# Side-chain changes in a minibinder against a phosphoesterase

The binder covered a patch of the target, a phosphoesterase, where strands and loops lay beside a stretch of helix. This surface mixed nonpolar side chains with charged groups and exposed backbone. All structures and shifts in binding described here were computed from predicted complexes, and none was measured.

Target sequence: MKLVGLISDTHIPSKAKAIPNEVFEVFNGVNLILHAGDLTQLSVVDELEQLAPVVAVSGNMDPDEVRKRLPKMNYVTVYNWKIGVIHDPGVFMGTRRMKTMAKQKNLDILVFGHTHRPSFKRAEEVLFINPGSPTNPLPPFITKPSVALLKITKENIEPEIIKI

Starting binder, 63 residues: MSPEQRLFRFALREIREVAENGSEEELEALKARFRRLLSPRLSKRRIDALDIMFETYEAQFRQ

Here is the predicted structure of the unmutated complex.
């Protein structure tokens, strides 16, 4: 069994001074962290790397310094499950674009962000998951801050949204 | 930074370097060397993390 932490849209420093302590508590013991973009400073990666390796992508609000260092899309493989990470898979153009991307890239899991709203959905044998934002949930005062966990075995992928 | 965390970060850097600038054969050799040298010095959680990184880069060579 492998445990993967999912986090997105941290928006540090514009929306919060630091990663909330609850993130470090929830991610205690993970083997890997995926950051789906809008960091917005590279020190977010350094802080999370105290817990586990971080694989990250850039998002639409990330400055040029971050965009030069982080790709728009990234991938990991865990027990032959192929996981893609992208900030905005075209969320406002409906789910068809996400499904097409996942098929073209042979993904089992697509991790994304952008909306600041946590969700997951299985479609066409692909898990689509957005961990939301731990610092700037949208709409404010309705959506709670969140991250997510993936519990991965050779047979199964179990997603869980964790409200913090 | 603890000695274990320093060793782990060094291991991650070496894996990334070989994946970007080396060959699949070099990556497999590195994996065998790390299993021998790092298993008694790193926690299971960190060994599992390195295994994910090796698997990820191995899959990329096979594309």
């Amino acid at each position: 069994m492998k445990l993967v932490g999912l986090i997105s849209d941290t928006h540090i420093p514009s929306k919060a001074k630091a990663i909330p302590n609850e993130v470090f508590e929830v991610f205690n013991g993970v083997n890997l962290i995926l950051h789906a973009g809008d960091l917005t400073q590279l020190s977010v990666v350094d802080e999370l790397e105290q817990l586990a390796p971080v694989v990250a992508v850039s998002g639409n609000m990330d400055p040029d310094e971050v965009r030069k260092r982080l790709p728009k899309m990234n991938y990991v493989t865990v027990y032959n499950w192929k996981i893609g990470v992208i900030h905005d898979p075209g969320v406002f153009m409906g789910t068809r674009r996400m499904k097409t991307m996942a098929k073209q890239k042979n993904l089992d899991i697509l991790v994304f962000g952008h909306t600041h709203r946590p969700s997951f959905k299985r479609a066409e044998e692909v898990l689509f998951i957005n961990p939301g934002s731990p610092t700037n949930p949208l709409p404010p005062f309705i959506t709670k801050p969140s991250v997510a966990l993936l519990k991965i075995t050779k047979e199964n992928i179990e997603p869980e949204i964790i409200k913090i | 930074m603890s000695p274990e965390q320093r060793l782990f970060r060094f291991a991650l850097r070496e894996i990334r370097e070989v994946a970007e600038n080396g060959s699949e054969e070099e990556l497999e050799a590195l994996k065998a060397r790390f299993r021998r040298l790092l298993s008694p010095r790193l926690s299971k959680r960190r060994i599992d993390a390195l295994d994910i990184m090796f698997e990820t880069y191995e899959a990329q060579f096979r594309q």

From the binder's first helix, Phe8 and Leu12 rested against target Pro53, and Arg16 formed a salt bridge with target Glu49. On the third helix, Arg45 met the target loop from Gly29 to Asn31, Asp48 lay against target Lys2, and Ala49 touched target Asn31 and Pro53. Further along, Ile52 contacted target Lys2, Leu32 and Val78, while Glu55, Thr56 and Ala59 followed the target from Val76 to Asn80.

## 1. Binder Arg9 and Leu12

The first mutant carried glutamine in place of Arg9 and phenylalanine in place of Leu12, and predicted affinity worsened greatly. Position 9 stayed peripheral, while Phe12 kept the contact with target Pro53 and also reached target Glu49. These contacts did not explain the loss, and the starting design was retained.

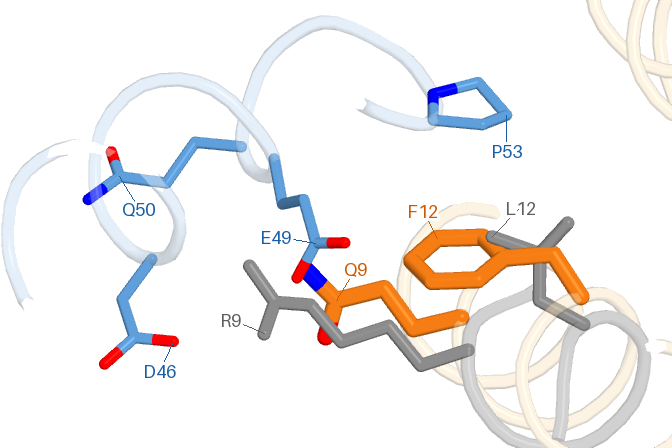
Phenylalanine in place of Leu12 and glutamine in place of Arg9 (old side chains gray, new ones orange), with target Asp46, Glu49, Gln50 and Pro53 in blue. Throughout, dashed lines are the polar contacts of just the one model drawn; the description keeps to bonds found in a majority of the models.

## 2. Binder Gln5 and Arg16

Arginine in place of Gln5, with tryptophan in place of Arg16, was a large loss for predicted binding. Arg5 settled against target Gln50, but Trp16 found no lasting partner. An uncharged ring cannot replace the salt bridge to target Glu49, which plausibly contributed to the decline.

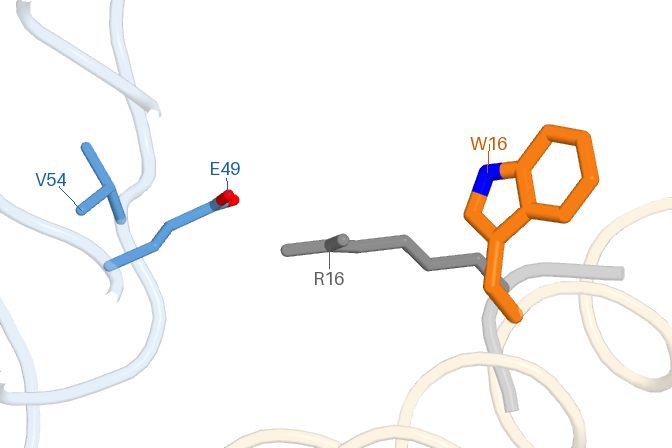
Tryptophan in place of Arg16, with target Glu49 and Val54.

## 3. Binder Arg9 and Ile52

Leucine in place of both Arg9 and Ile52 was computed to be strongly unfavorable. The mutant could not be placed reliably on the target. Leucine branches further from the backbone than isoleucine and may have fitted poorly among target Lys2, Leu32 and Val78, although the change at position 9 could also have been responsible.

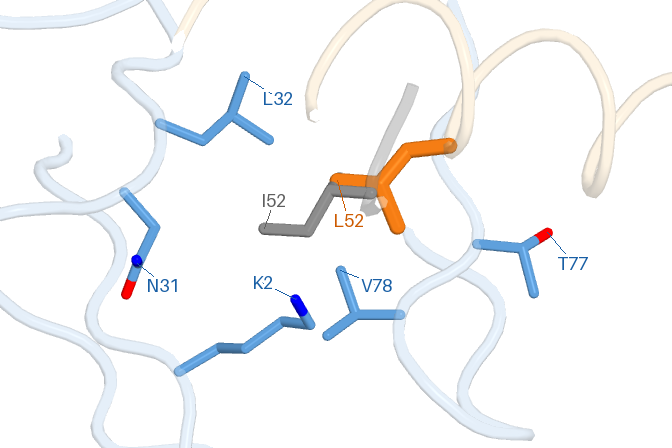
Leucine in place of Ile52, with target Lys2, Leu32 and Val78.

## 4. Binder Arg16 and Ala59

With lysine in place of Arg16 and isoleucine in place of Ala59, predicted binding fell far below that of the best design so far. Ile59 touched target Thr77 as alanine had. Lys16 lost the salt bridge to target Glu49 despite remaining positive, suggesting that the pairing needed arginine's reach or its broad guanidinium group.

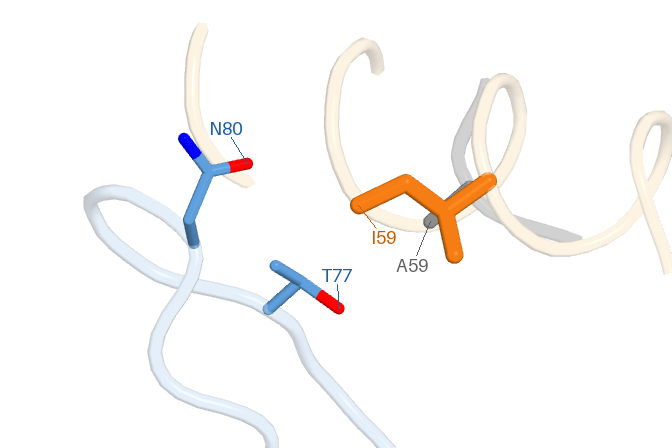
Isoleucine in place of Ala59, with target Thr77 and Asn80.

## 5. Binder Asp48 and Ala49

For glycine in place of Asp48 and serine in place of Ala49, modelled affinity improved greatly over the best design so far. Ser49 preserved alanine's contacts with target Asn31 and Pro53 and added a hydrogen bond to that asparagine's backbone, as a small hydroxyl-bearing residue can without much extra room. Gly48 only grazed target Lys2 and Asn31. The new bond was a plausible source of the gain, but the changes were not separated. Both were carried forward.

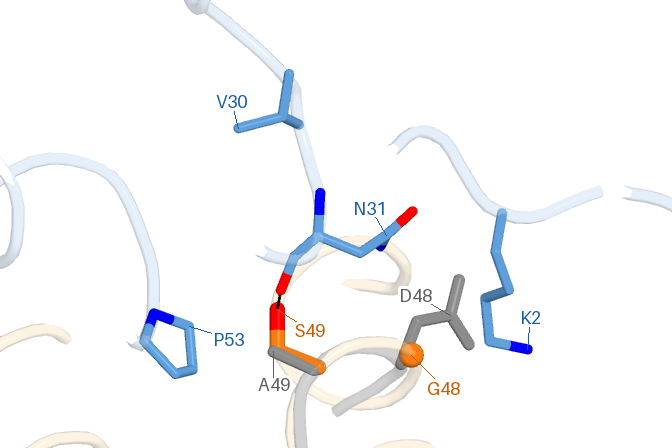
Serine in place of Ala49 and glycine in place of Asp48, with target Lys2, Asn31 and Pro53.

## 6. Binder Arg9 and Gln60

This mutant carried tryptophan in place of Arg9 and histidine in place of Gln60, and predicted affinity was roughly maintained. Arg9, which by now hydrogen-bonded to the backbone of target Glu49, gave way to a ring lying against that residue. His60 bonded to the backbone of target Tyr75, while binder Arg45 lost contact with target Val30. Gains and losses may have cancelled, and neither change was kept.

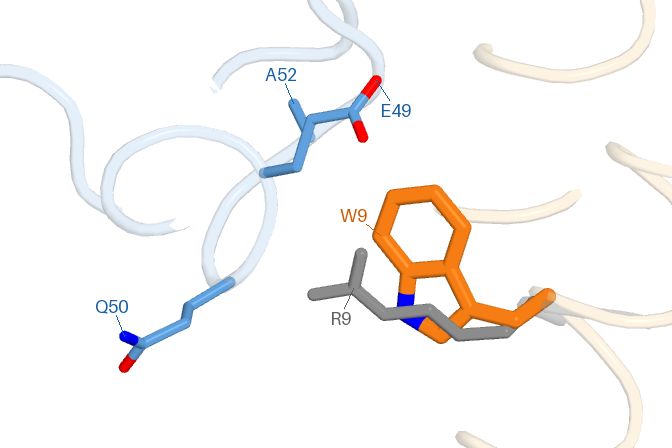
Tryptophan in place of Arg9, with target Glu49, Gln50 and Ala52.

## 7. Binder Gln5 and Leu12

Asparagine in place of Gln5, with glutamate in place of Leu12, was a loss for modelled binding. Asn5 made no stable contact, and Glu12 scarcely reached target Pro53, whose nonpolar ring is a poor partner for a carboxylate. The loosening appeared to spread, since binder Arg16, Ser49 and Met53 lost interactions with target Glu49, Asn31 and Pro53, respectively.

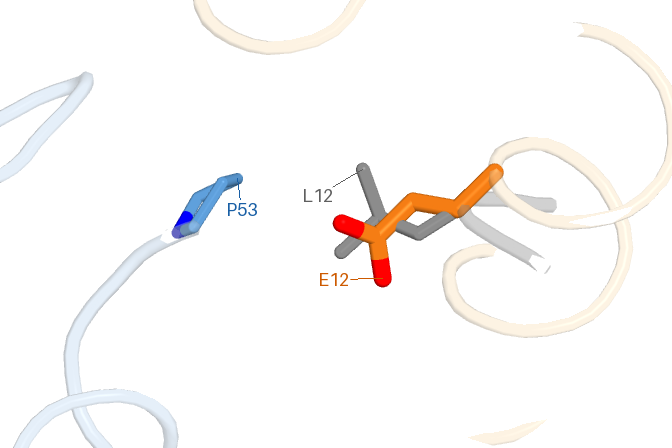
Glutamate in place of Leu12, with target Pro53.

## 8. Binder Phe8 and Arg45

Leucine in place of Phe8, with asparagine in place of Arg45, was predicted to be unfavorable. The smaller Leu8 only brushed target Pro53. Asn45 gained a hydrogen bond to target Asn31 but gave up target Val30 and the backbone of target Leu51, which binder Arg46 engaged instead. Binder Arg16 also lost its salt bridge, so the cost could have arisen on either helix.

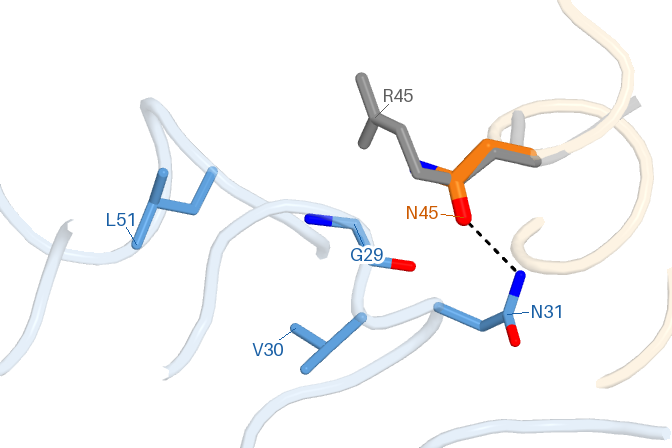
Asparagine in place of Arg45, with target Gly29, Val30, Asn31 and Leu51.

## 9. Binder Ile52 and Thr56

With tyrosine in place of Ile52 and glutamate in place of Thr56, the binder was predicted to fall far short of the best design so far. No dependable binding arrangement emerged. Tyrosine may have been too bulky beside target Leu32 and Val78, and glutamate put a charge where threonine had lain against target Val76.

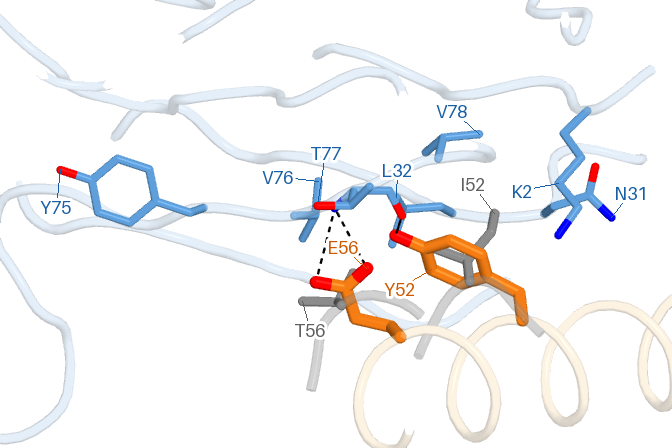
Tyrosine in place of Ile52 and glutamate in place of Thr56, with target Leu32, Val76, Thr77 and Val78.

## 10. Binder Glu55 and Ala59

For isoleucine in place of Glu55 and proline in place of Ala59, computed affinity diminished sharply. Ile55 still touched target Thr77 but lost target Val78, and its hydrocarbon side chain could not reproduce glutamate's hydrogen bonds to the backbone of target Tyr79 and Asn80. Pro59 had no lasting contact and may have distorted the helix. A new bond from binder Arg16 to the backbone of target Val54 evidently did not compensate.

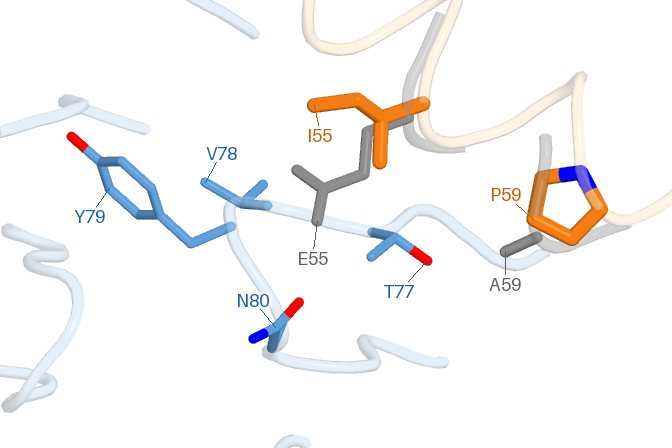
Isoleucine in place of Glu55 and proline in place of Ala59, with target Thr77 to Asn80.

## 11. Binder Arg45 and Gly48

This mutant carried histidine in place of Arg45 and glutamate in place of Gly48, and predicted affinity held about level. His45 lay along the target loop, hydrogen-bonding to its Val30 backbone and to Asn31, while Glu48 stayed marginal. Binder Arg16 and Arg46 gained bonds to the target backbone, but Ile52 lost target Val78. The loop thus seemed to accept another polar partner, though neither change was adopted.

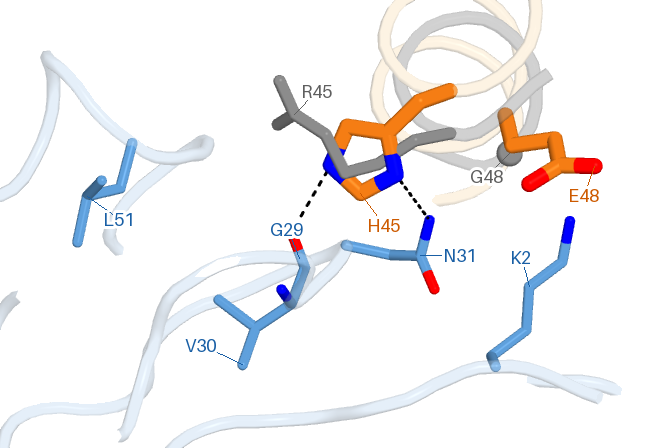
Histidine in place of Arg45 and glutamate in place of Gly48, with target Lys2 and Gly29 to Asn31.

## 12. Binder Arg9 and Thr56

Histidine in place of Arg9, with glutamate in place of Thr56, was a large loss for predicted binding. The binder's placement was uncertain, as in the earlier mutant containing Glu56. That recurrence suggested, without proving, that a long charged residue could not substitute for threonine, which both touched target Val76 and bonded to the backbone of target Thr77.

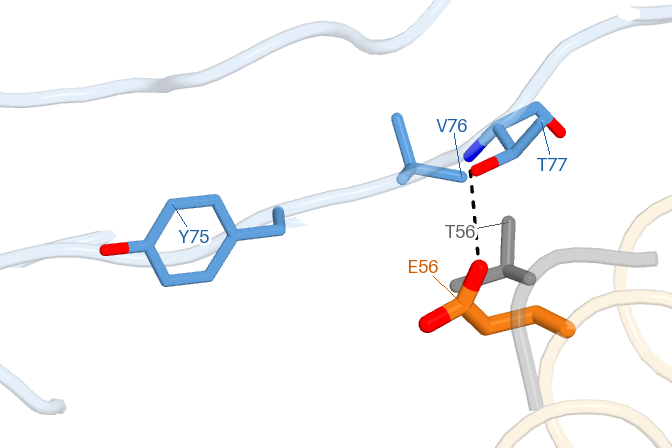
Glutamate in place of Thr56, with target Tyr75, Val76 and Thr77.

## 13. Binder Leu38 and Asp51

Methionine in place of Leu38, with glutamate in place of Asp51, was computed to be favorable. Asp51 had hardly reached target Lys2, whereas glutamate, longer by a methylene group, formed a salt bridge with it. Binder Arg16 also gained a bond to the backbone of target Val54. Position 38, on the second helix, made no stable target contact before or after, so Glu51 was the likelier contributor, though it was not tested alone. Both changes were carried forward.

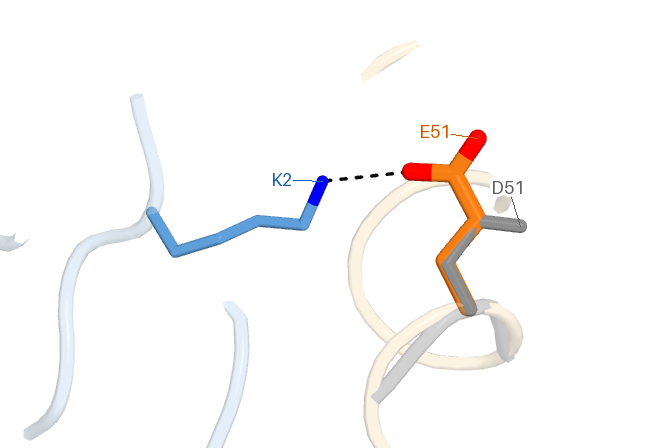
Glutamate in place of Asp51, with target Lys2.

## 14. Binder Arg45 and Ser49

With asparagine in place of Arg45 and arginine in place of Ser49, modelled binding trailed the best design so far by a wide margin. The complex could not be predicted with confidence. Because an earlier mutant with Asn45 had remained docked, suspicion fell on Arg49, probably too large for the space beside target Asn31 and Pro53.

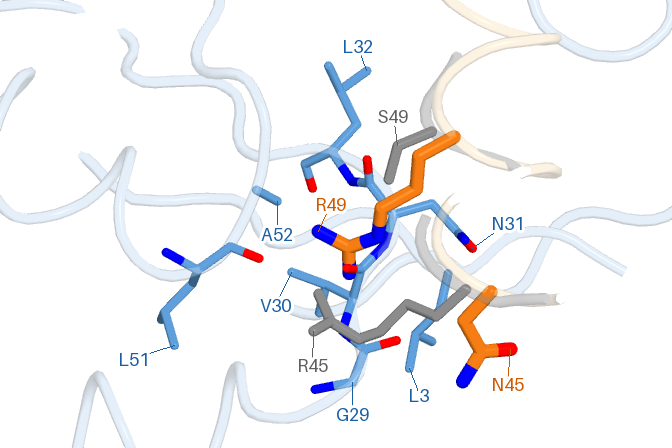
Arginine in place of Ser49 and asparagine in place of Arg45, overlaid on the earlier design's pose, with target Gly29 to Leu32.

## 15. Binder Leu12 and Gly48

For isoleucine in place of Leu12 and aspartate in place of Gly48, predicted affinity diminished. Ile12 still met target Pro53. The restored Asp48 again lay against target Lys2, while binder Glu51 lost its salt bridge and Ile52 lost target Val78. Aspartate may have competed for the lysine, although an effect of Ile12 could not be excluded.

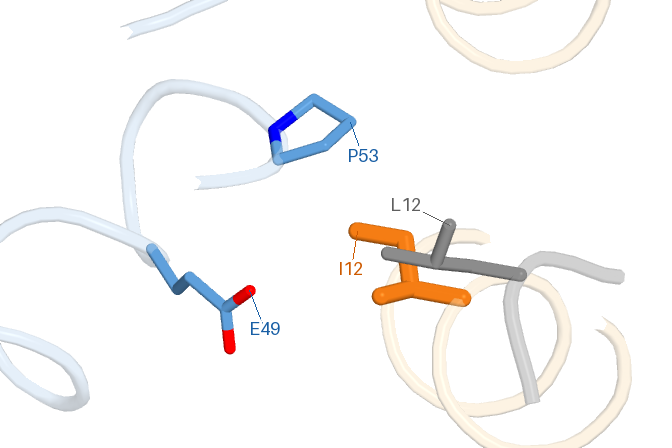
Isoleucine in place of Leu12, with target Glu49 and Pro53.

## 16. Binder Glu17 and Arg45

This mutant carried arginine in place of Glu17 and glutamine in place of Arg45, and computed affinity was essentially maintained. Position 17 stayed out of stable contact. Gln45 retained target Gly29 and the main-chain bond to target Asn31, and bonded to the target backbone at Val30 instead of Leu51, apparently an even exchange. Neither change was kept.

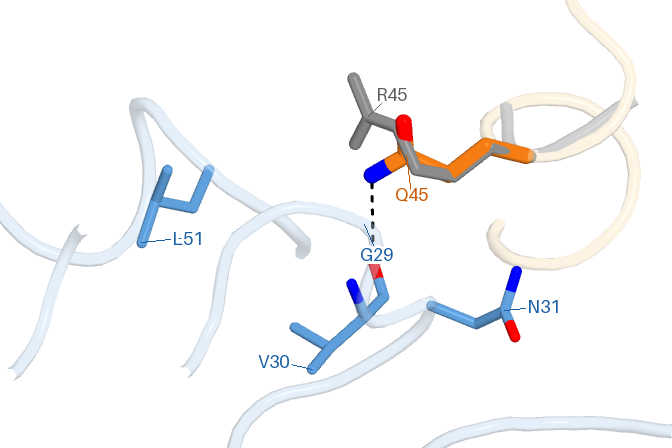
Glutamine in place of Arg45, with target Gly29, Val30, Asn31 and Leu51.

## 17. Binder Ile52 and Glu55

Glutamate in place of Ile52, with lysine in place of Glu55, was a severe loss for predicted binding. No trustworthy complex was obtained. Glu52 would have brought charge to nonpolar target Leu32 and Val78, and lysine's side chain cannot accept hydrogen bonds, as Glu55 presumably had from the backbone of target Tyr79 and Asn80.

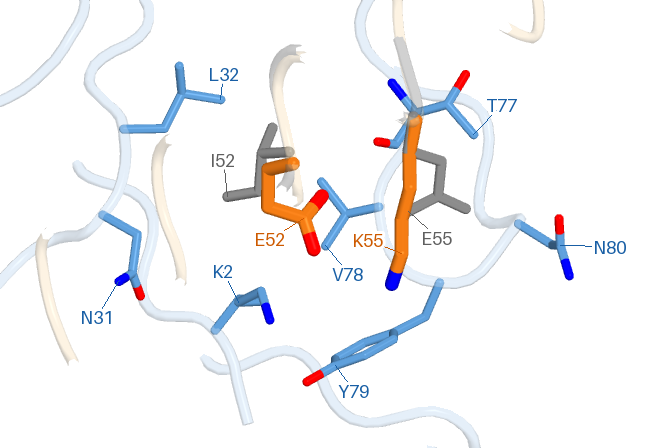
Glutamate in place of Ile52 and lysine in place of Glu55, overlaid on the earlier design's pose, with target Lys2, Leu32 and Thr77 to Asn80.

## The resulting design and the target's preferences

The best design overall was mutant 13, which differed from the start by Met38, Gly48, Ser49 and Glu51. Its interface was modelled confidently, and its predicted binding was far better than that of the starting design.

Final sequence: MSPEQRLFRFALREIREVAENGSEEELEALKARFRRLMSPRLSKRRIGSLEIMFETYEAQFRQ

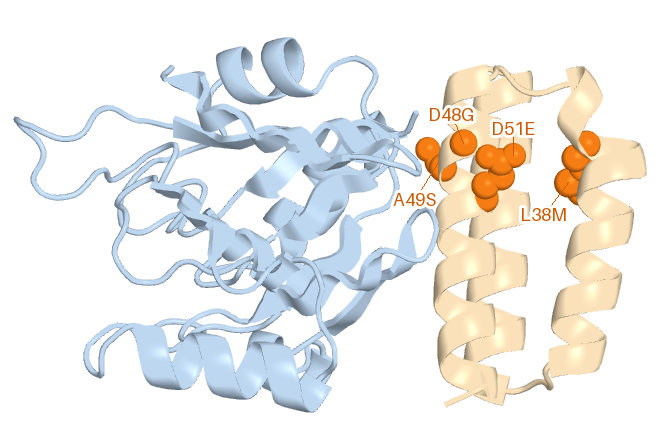
The final complex, with the target pale blue, the binder pale orange and side chains that differ from the start as orange spheres.

Since changes came in pairs, preferences at single positions remained inferences. On the binder's third helix, the predictions favored a small hydrogen-bonding residue at 49 beside Gly48, glutamate at 51 to reach target Lys2, and isoleucine at 52 against target Leu32 and Val78. They also favored Glu55 and Thr56 for bonding to the target backbone between Thr77 and Asn80. Position 45 accommodated arginine, histidine or glutamine against the target loop. On the first helix, nonpolar Phe8 and Leu12 were preferred over target Pro53, joined there by Met53 from the third, and Arg16 was preferred opposite target Glu49.

The predictions argued against charge at binder positions 12, 52 and 56, bulk at 49, reshaping Ile52, replacing Arg16 or Glu55, and proline at 59. Asn45 and a restored Asp48 also appeared only in mutants predicted to bind less well.